Engineer: The target is a PCRF domain-containing protein from Sphingomonadales, possibly a single domain of it: MESRRGGPVIEQPVIIDIGYIIGGEEGHLLVHALLGMFSAYAEKTGLIHDVMERAPVFGGGLKSAKLGIYCVDGDQFASMHQGTHTLIRVPPNASPQRRHMSCAGVRVSGCNNLPLPLEMADWGEERRRYILDPYRAIIDARRGKLDIDPDIVFAGDFSGIA

The starting minibinder is: MFTLEDAKYFLDNAKDEMEDFEELYEEIAKKLSKSVRKSEKEFMEYAKKTIDGVEKKYDSTGNASELLKEIQKAEEVLEELKEKLLSQ

The two are predicted to dock like this:
């Protein structure tokens, strides 16, 4: 029993692990964007969150990240977000003819010390594909194609993908 | 589920990144010693051969999952090459 606990019983956070899978520089940027997405969601909804780990990569972006969000339904969050996330866009400062595809993994759990999956298959099935070029849409594993601007979702607004 | 078309996308991206890095490296290599340039050129050739090997597998296999693993390995080699040559 810890004598310095002064607050109410604190529920365990939902742990969101985000990891690079494939796509080079764009894939490392996708990990960073997904960390920002979940952080922005927590901020917009007034939830306490903690960025527990960030693993930067030479040249920018992240190899992995870990975020804790308190007071969310873990099963619902996993159902909505767990799996692989794919980004299709023309990278900043790239030629317009160079569309890139990149992929990162998202794991939702109750445990902050699970090792990250090493294999693409161990992150799970494709959860969501974010298309920014040549048109803007989301392809969601359960809901199919949604004519939603992916930037709204990256900004932490999940209302259109619930 | 990733398709062979998805795998082609990832492969083309890796080829483009290797090509862009070769152009960058050629500009900075003029300032390196002869022995350093030889060692680094050998590593660059290894990276290129790794990507070429995946491309040959793409032409002969229908297994997108296996191709994606080979592409990941090729990307790791390219990342290691970039880090080694640009962080000096």

Analyst: All structures here, and every gain or loss in binding, are computed predictions that no experiment has confirmed.

Engineer: The first step is E19P, in the binder's helix 1. What happens?

Analyst: It is far inferior to the start by the score. Glu19 only grazes target Arg98, yet the variant has no reliable binding pose. Proline lacks the backbone NH a helix needs, so it probably distorts helix 1.

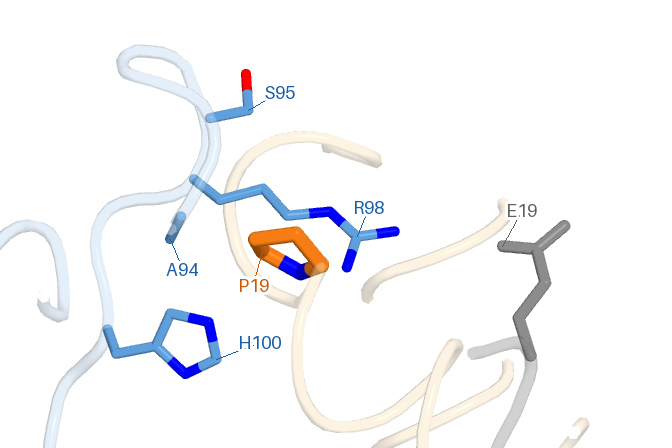
E19P, overlaid on the earlier pose near target Arg98 and His100, with the old side chain gray, the new one orange and target residues blue. These views use one predicted model apiece and draw its polar contacts as dashes; only those that persist from model to model count as bonds in the text.

Engineer: What about Q72D, in helix 3?

Analyst: By the score, it is inferior. Gln72 hydrogen-bonds to the backbone of target Ile21 and rests against target Ile22. The shorter aspartate hardly reaches either, and binder Glu75 loses its hydrogen bonds to target Tyr20 and Gly23. Reach seems to matter here.

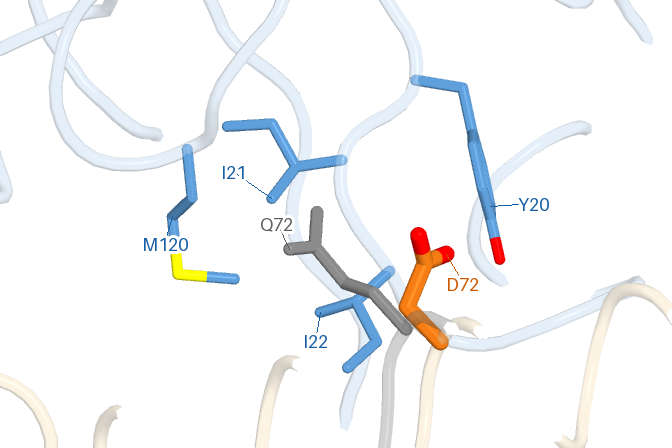
Q72D beside target Tyr20, Ile21 and Ile22.

Engineer: And D6A in helix 1, with E79D in helix 3?

Analyst: That pair is also inferior. Asp79 gains a hydrogen bond to target His28, but alanine gives up Asp6's salt bridge to target Arg129 and its packing on target Met101. The loss may outweigh the gain.

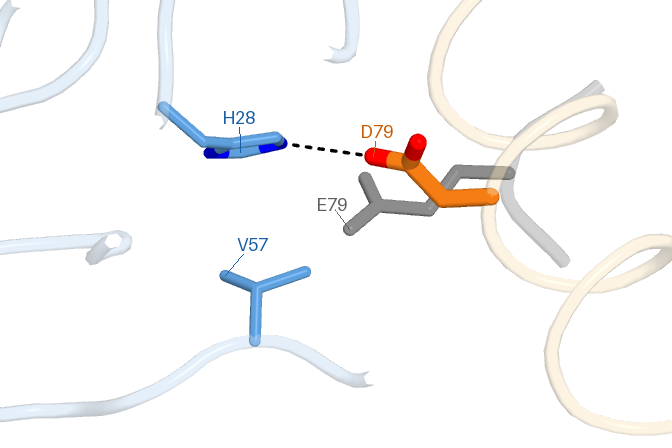
E79D with target His28 and Val57.

Engineer: How do Y9L, N13V and E75K fare together?

Analyst: They are far inferior by the score, with no dependable pose. Tyr9 normally hydrogen-bonds to target Arg99, Asn13 to the backbone of target Met101, and Glu75 to target Tyr20 and the Gly23 and Gly24 backbone. Leucine and valine cannot make such bonds, and lysine cannot accept them. No single change can be blamed.

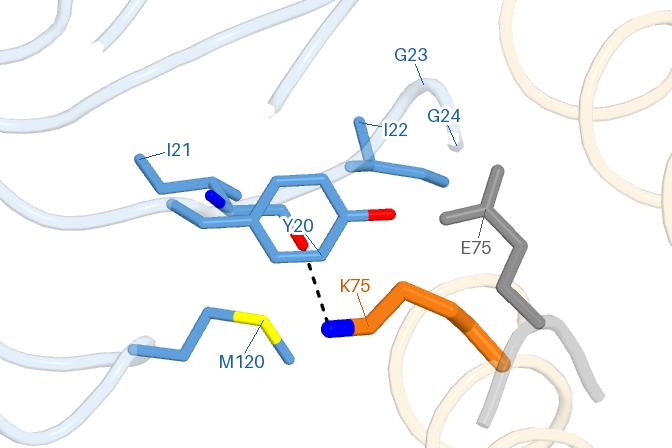
E75K near target Tyr20, Gly23 and Gly24.

Engineer: Next come L68E and K69L, in helix 3.

Analyst: The result is far inferior, and its placement is uncertain. Leu68 lies against target Met120, while Lys69 only brushes target Glu119. Putting a charge on a hydrophobic contact is the likelier problem, though the changes aren't separated.

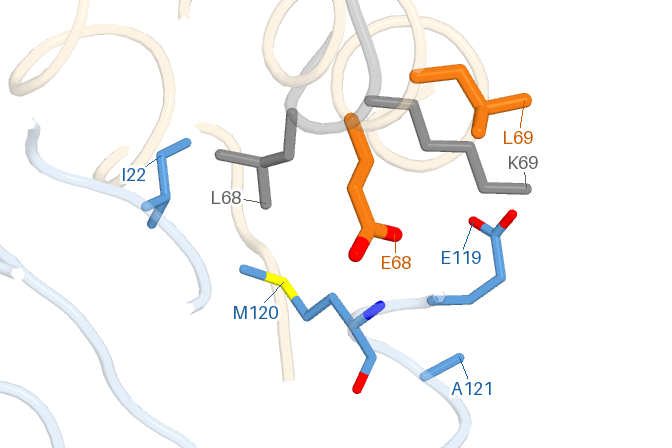
L68E and K69L, overlaid on the earlier pose near target Glu119 and Met120.

Engineer: What comes of D16L with E75R?

Analyst: This variant is far inferior too, without a convincing pose. It replaces Asp16, which touches target Arg98, and again makes binder position 75 positive. A long hydrogen-bond donor may fit poorly where glutamate accepts bonds from the target's backbone.

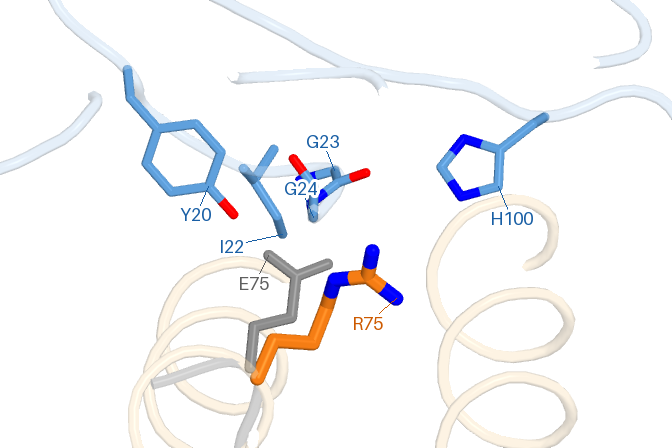
E75R near target Tyr20, Gly23 and Gly24.

Engineer: And D6Q with F10E, both in helix 1?

Analyst: By the score they are far inferior, and no pose is trustworthy. Phe10 sits on target Ile22, Met101 and Ser102, a largely nonpolar patch where a carboxylate would be costly to bury. Glutamine also removes the charge Asp6 pairs with target Arg129.

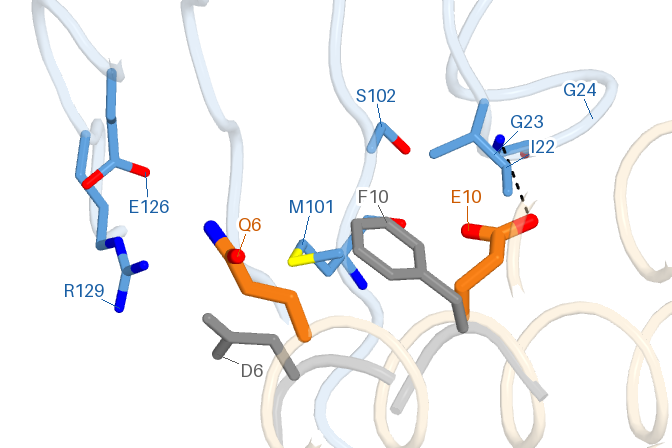
D6Q and F10E with target Ile22, Met101, Ser102 and Arg129.

Engineer: What about F2T, in the opening loop, plus D6I?

Analyst: Far inferior, again with no settled pose. Phe2 covers target Met101, Cys103 and Met120, which threonine is probably too small to do, and isoleucine cannot replace Asp6's salt bridge.

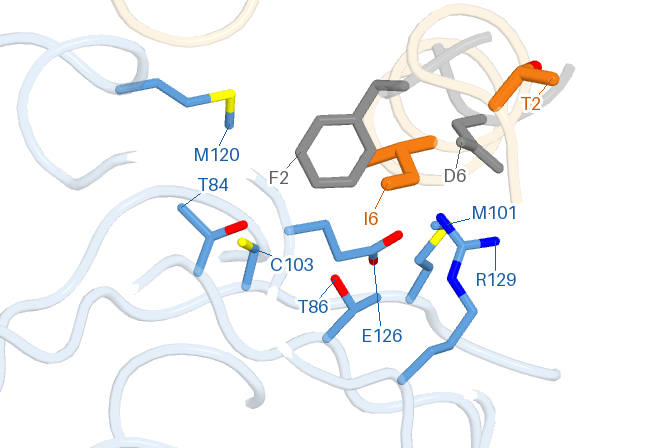
F2T and D6I, overlaid on the earlier pose near target Met101, Cys103, Met120 and Arg129.

Engineer: Take D20E in helix 1 and I71F in helix 3.

Analyst: The score marks them inferior. Glu20 fails to keep Asp20's salt bridge with target Arg98, and Phe71 scarcely meets target Ile22, where Ile71 packs. Binder Phe2, Phe10 and Glu17 also lose contacts, suggesting that the larger side chains shift the fit.

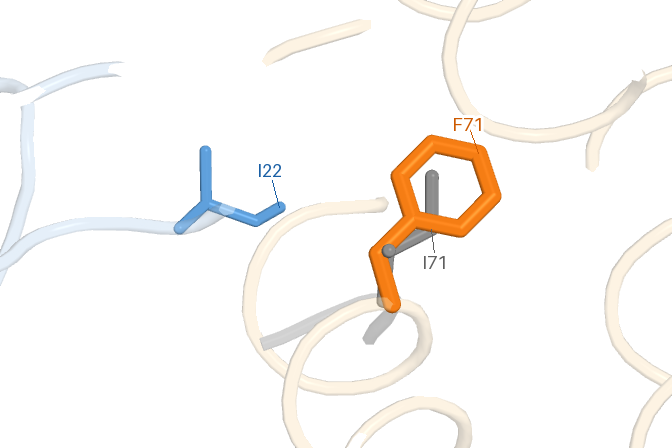
I71F beside target Ile22.

Engineer: How about F10Y, E75N and E79H?

Analyst: Together they are far inferior by the score. They alter Phe10's packing site, shorten the hydrogen-bonding Glu75, and replace Glu79 at the fringe near target His28 and Val57. With no credible pose, the contacts can't identify a cause.

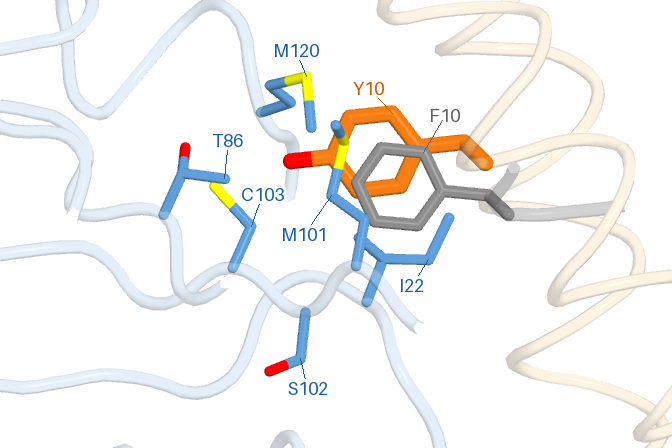
F10Y near target Ile22, Met101 and Ser102.

Engineer: And D6V with F10L?

Analyst: That is inferior, so the start remains the best design so far. Val6 still touches target Met101, and binder Glu5 takes over the salt bridge to target Arg129. Leu10, however, reaches only target Ile22, losing Met101 and Ser102. An aromatic ring seems to span this patch better.

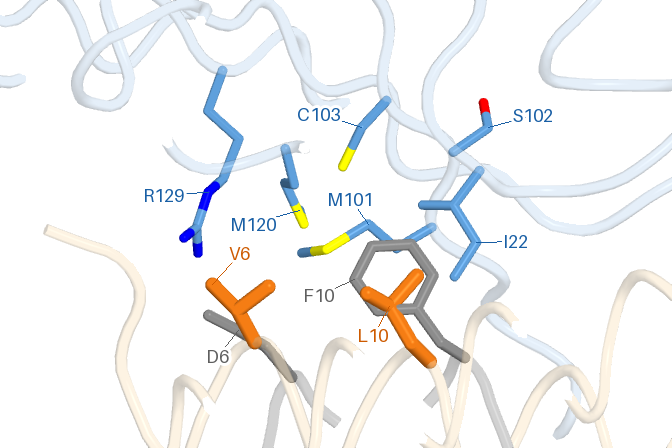
D6V and F10L with target Ile22, Met101, Ser102 and Arg129.

Engineer: What does F10Y do alongside D16W?

Analyst: The pair is far superior by the score and becomes the best design so far. Tyr10 keeps phenylalanine's contacts and adds target Gly23. Trp16 lies against both target Arg98 and His100, and its broad ring suits their flat side chains. Binder Glu19 also gains a salt bridge to target Arg98, and binder Glu83 meets target Phe58. The credit can't be divided, but tyrosine evidently can fit at position 10.

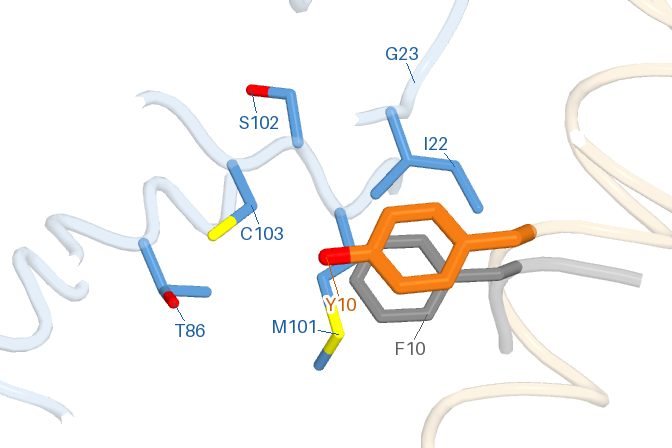
F10Y with target Ile22, Gly23, Met101 and Ser102.

Engineer: On that design, what about N13S, in helix 1?

Analyst: It is superior and carries forward. Ser13 stays against target His100, though Asn13's hydrogen bond to the target's Met101 backbone is absent in this model. The contacts don't explain the gain; perhaps a smaller residue fits more easily near binder Trp16.

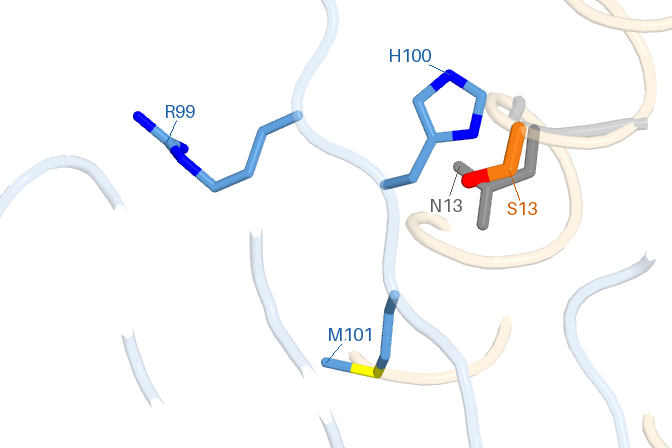
N13S beside target Arg99, His100 and Met101.

Engineer: Then Q72I and E83I, in helix 3?

Analyst: They are inferior to the best design so far. Ile83 touches target Phe58 as glutamate does. Ile72 keeps target Ile22 but cannot hydrogen-bond to the Ile21 backbone. Aspartate loses that bond too, which suggests it is worth keeping.

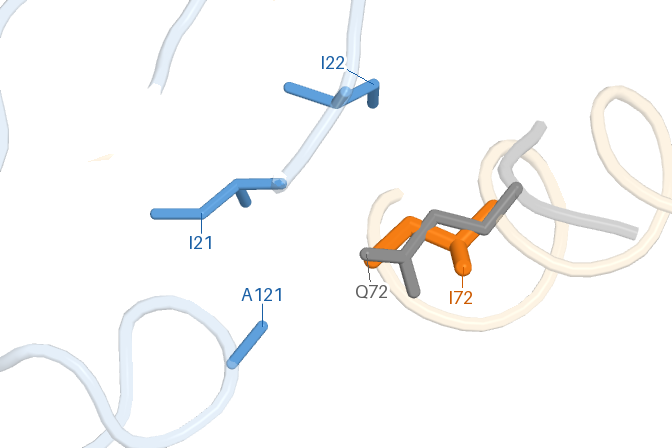
Q72I with target Ile21 and Ile22.

Engineer: What about Y9M and E79H, with S87T in the closing loop?

Analyst: By the score this is superior, and all three are kept. Met9 retains target Met101 while releasing Arg99. His79 extends from target Val57 onto Phe58, and Thr87 touches that ring as serine does. Fuller cover of target Phe58 may help, but no change is isolated.

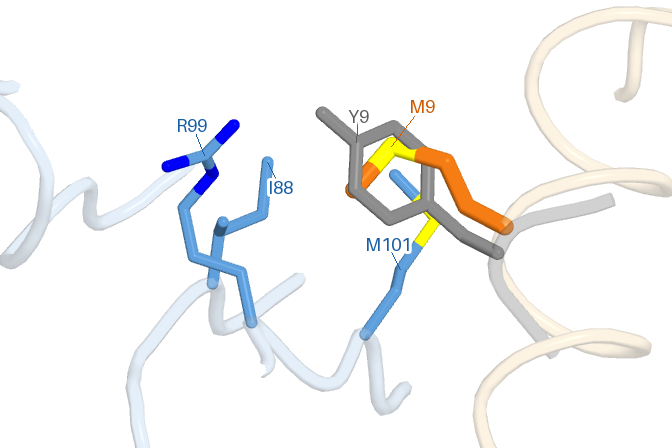
Y9M near target Ile88, Arg99 and Met101.

Engineer: And Y10F, E75N and E83K?

Analyst: They are about level by the score, and aren't adopted. Phe10 trades target Gly23 for Cys103, Asn75 preserves the hydrogen bonds to target Tyr20 and Gly23, and Lys83 still touches target Phe58. So F10Y, E75N and E79H, costly together earlier, each appear tolerable in other company.

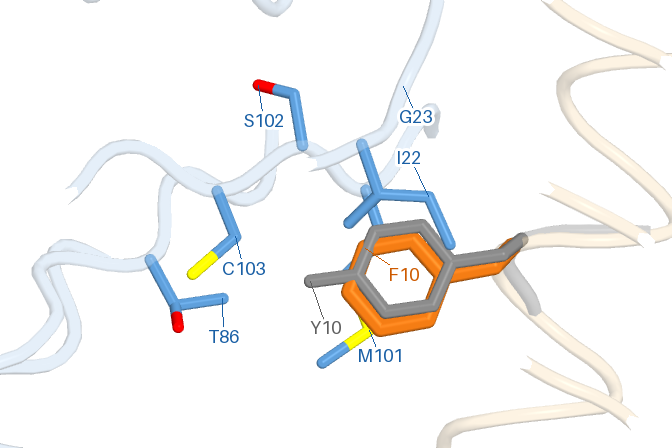
Y10F with target Ile22, Gly23, Met101 and Cys103.

Engineer: How does Y10F fare with L86E, in helix 3?

Analyst: That combination is inferior and is dropped. Phe10 makes the same contacts as in the previous step, so suspicion falls on Glu86. It still touches target Phe58, but a carboxylate is probably a poorer partner for that ring than leucine.

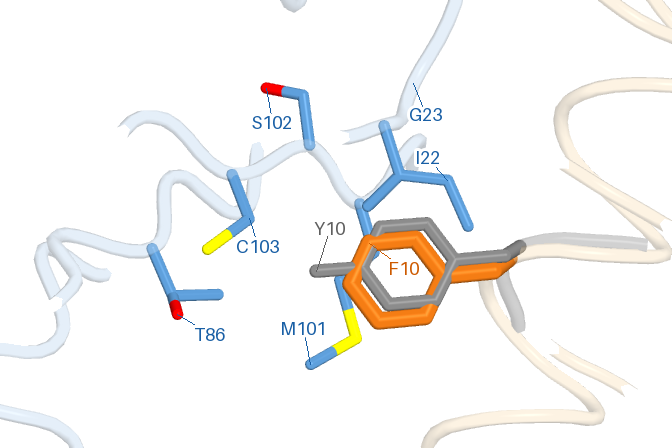
Y10F near target Ile22, Met101, Ser102 and Cys103.

Engineer: Which design is best overall?

Analyst: The one carrying Y9M, F10Y, N13S, D16W, E79H and S87T. It is far superior to the start by the score, with a confidently predicted interface: MFTLEDAKMYLDSAKWEMEDFEELYEEIAKKLSKSVRKSEKEFMEYAKKTIDGVEKKYDSTGNASELLKEIQKAEEVLHELKEKLLTQ

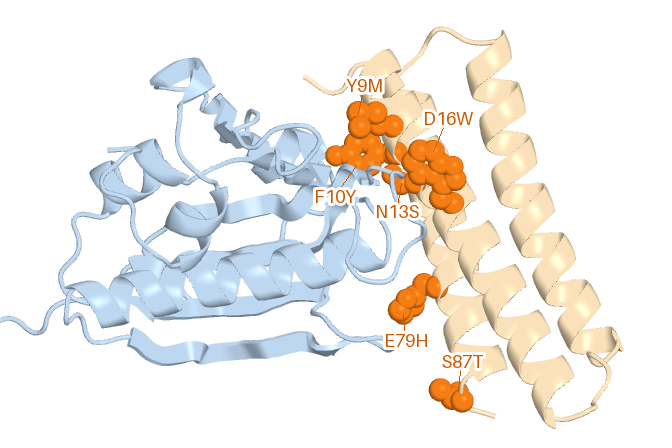
The final complex, with the target pale blue, the binder pale orange and side chains that differ from the start as orange spheres.

Engineer: What does this target want from a binder?

Analyst: In helix 1, the predictions favor an aromatic residue at position 10 over target Ile22, Met101 and Ser102, and tryptophan at 16 against target Arg98 and His100. They favor small, polar Ser13, which does hydrogen-bond to the target's Met101 backbone in the final model. Binder Asp6 and Glu19 supply acids for target Arg129 and Arg98.

Elsewhere, they favor hydrophobic residues at binder positions 2 and 68 for target Met120, at 71 for target Ile22, and at 86 for target Phe58, which binder His79 also covers. Position 72 suits glutamine, reaching the target's Ile21 backbone, and 75 suits a hydrogen-bond acceptor, glutamate or asparagine, facing target Tyr20 and Gly23.

They disfavor proline within helix 1, acids at 10, 68 or 86, a positive charge at 75, and losing the acid at 6. Most of these preferences are inferred from combined changes, so they may depend on the surrounding sequence.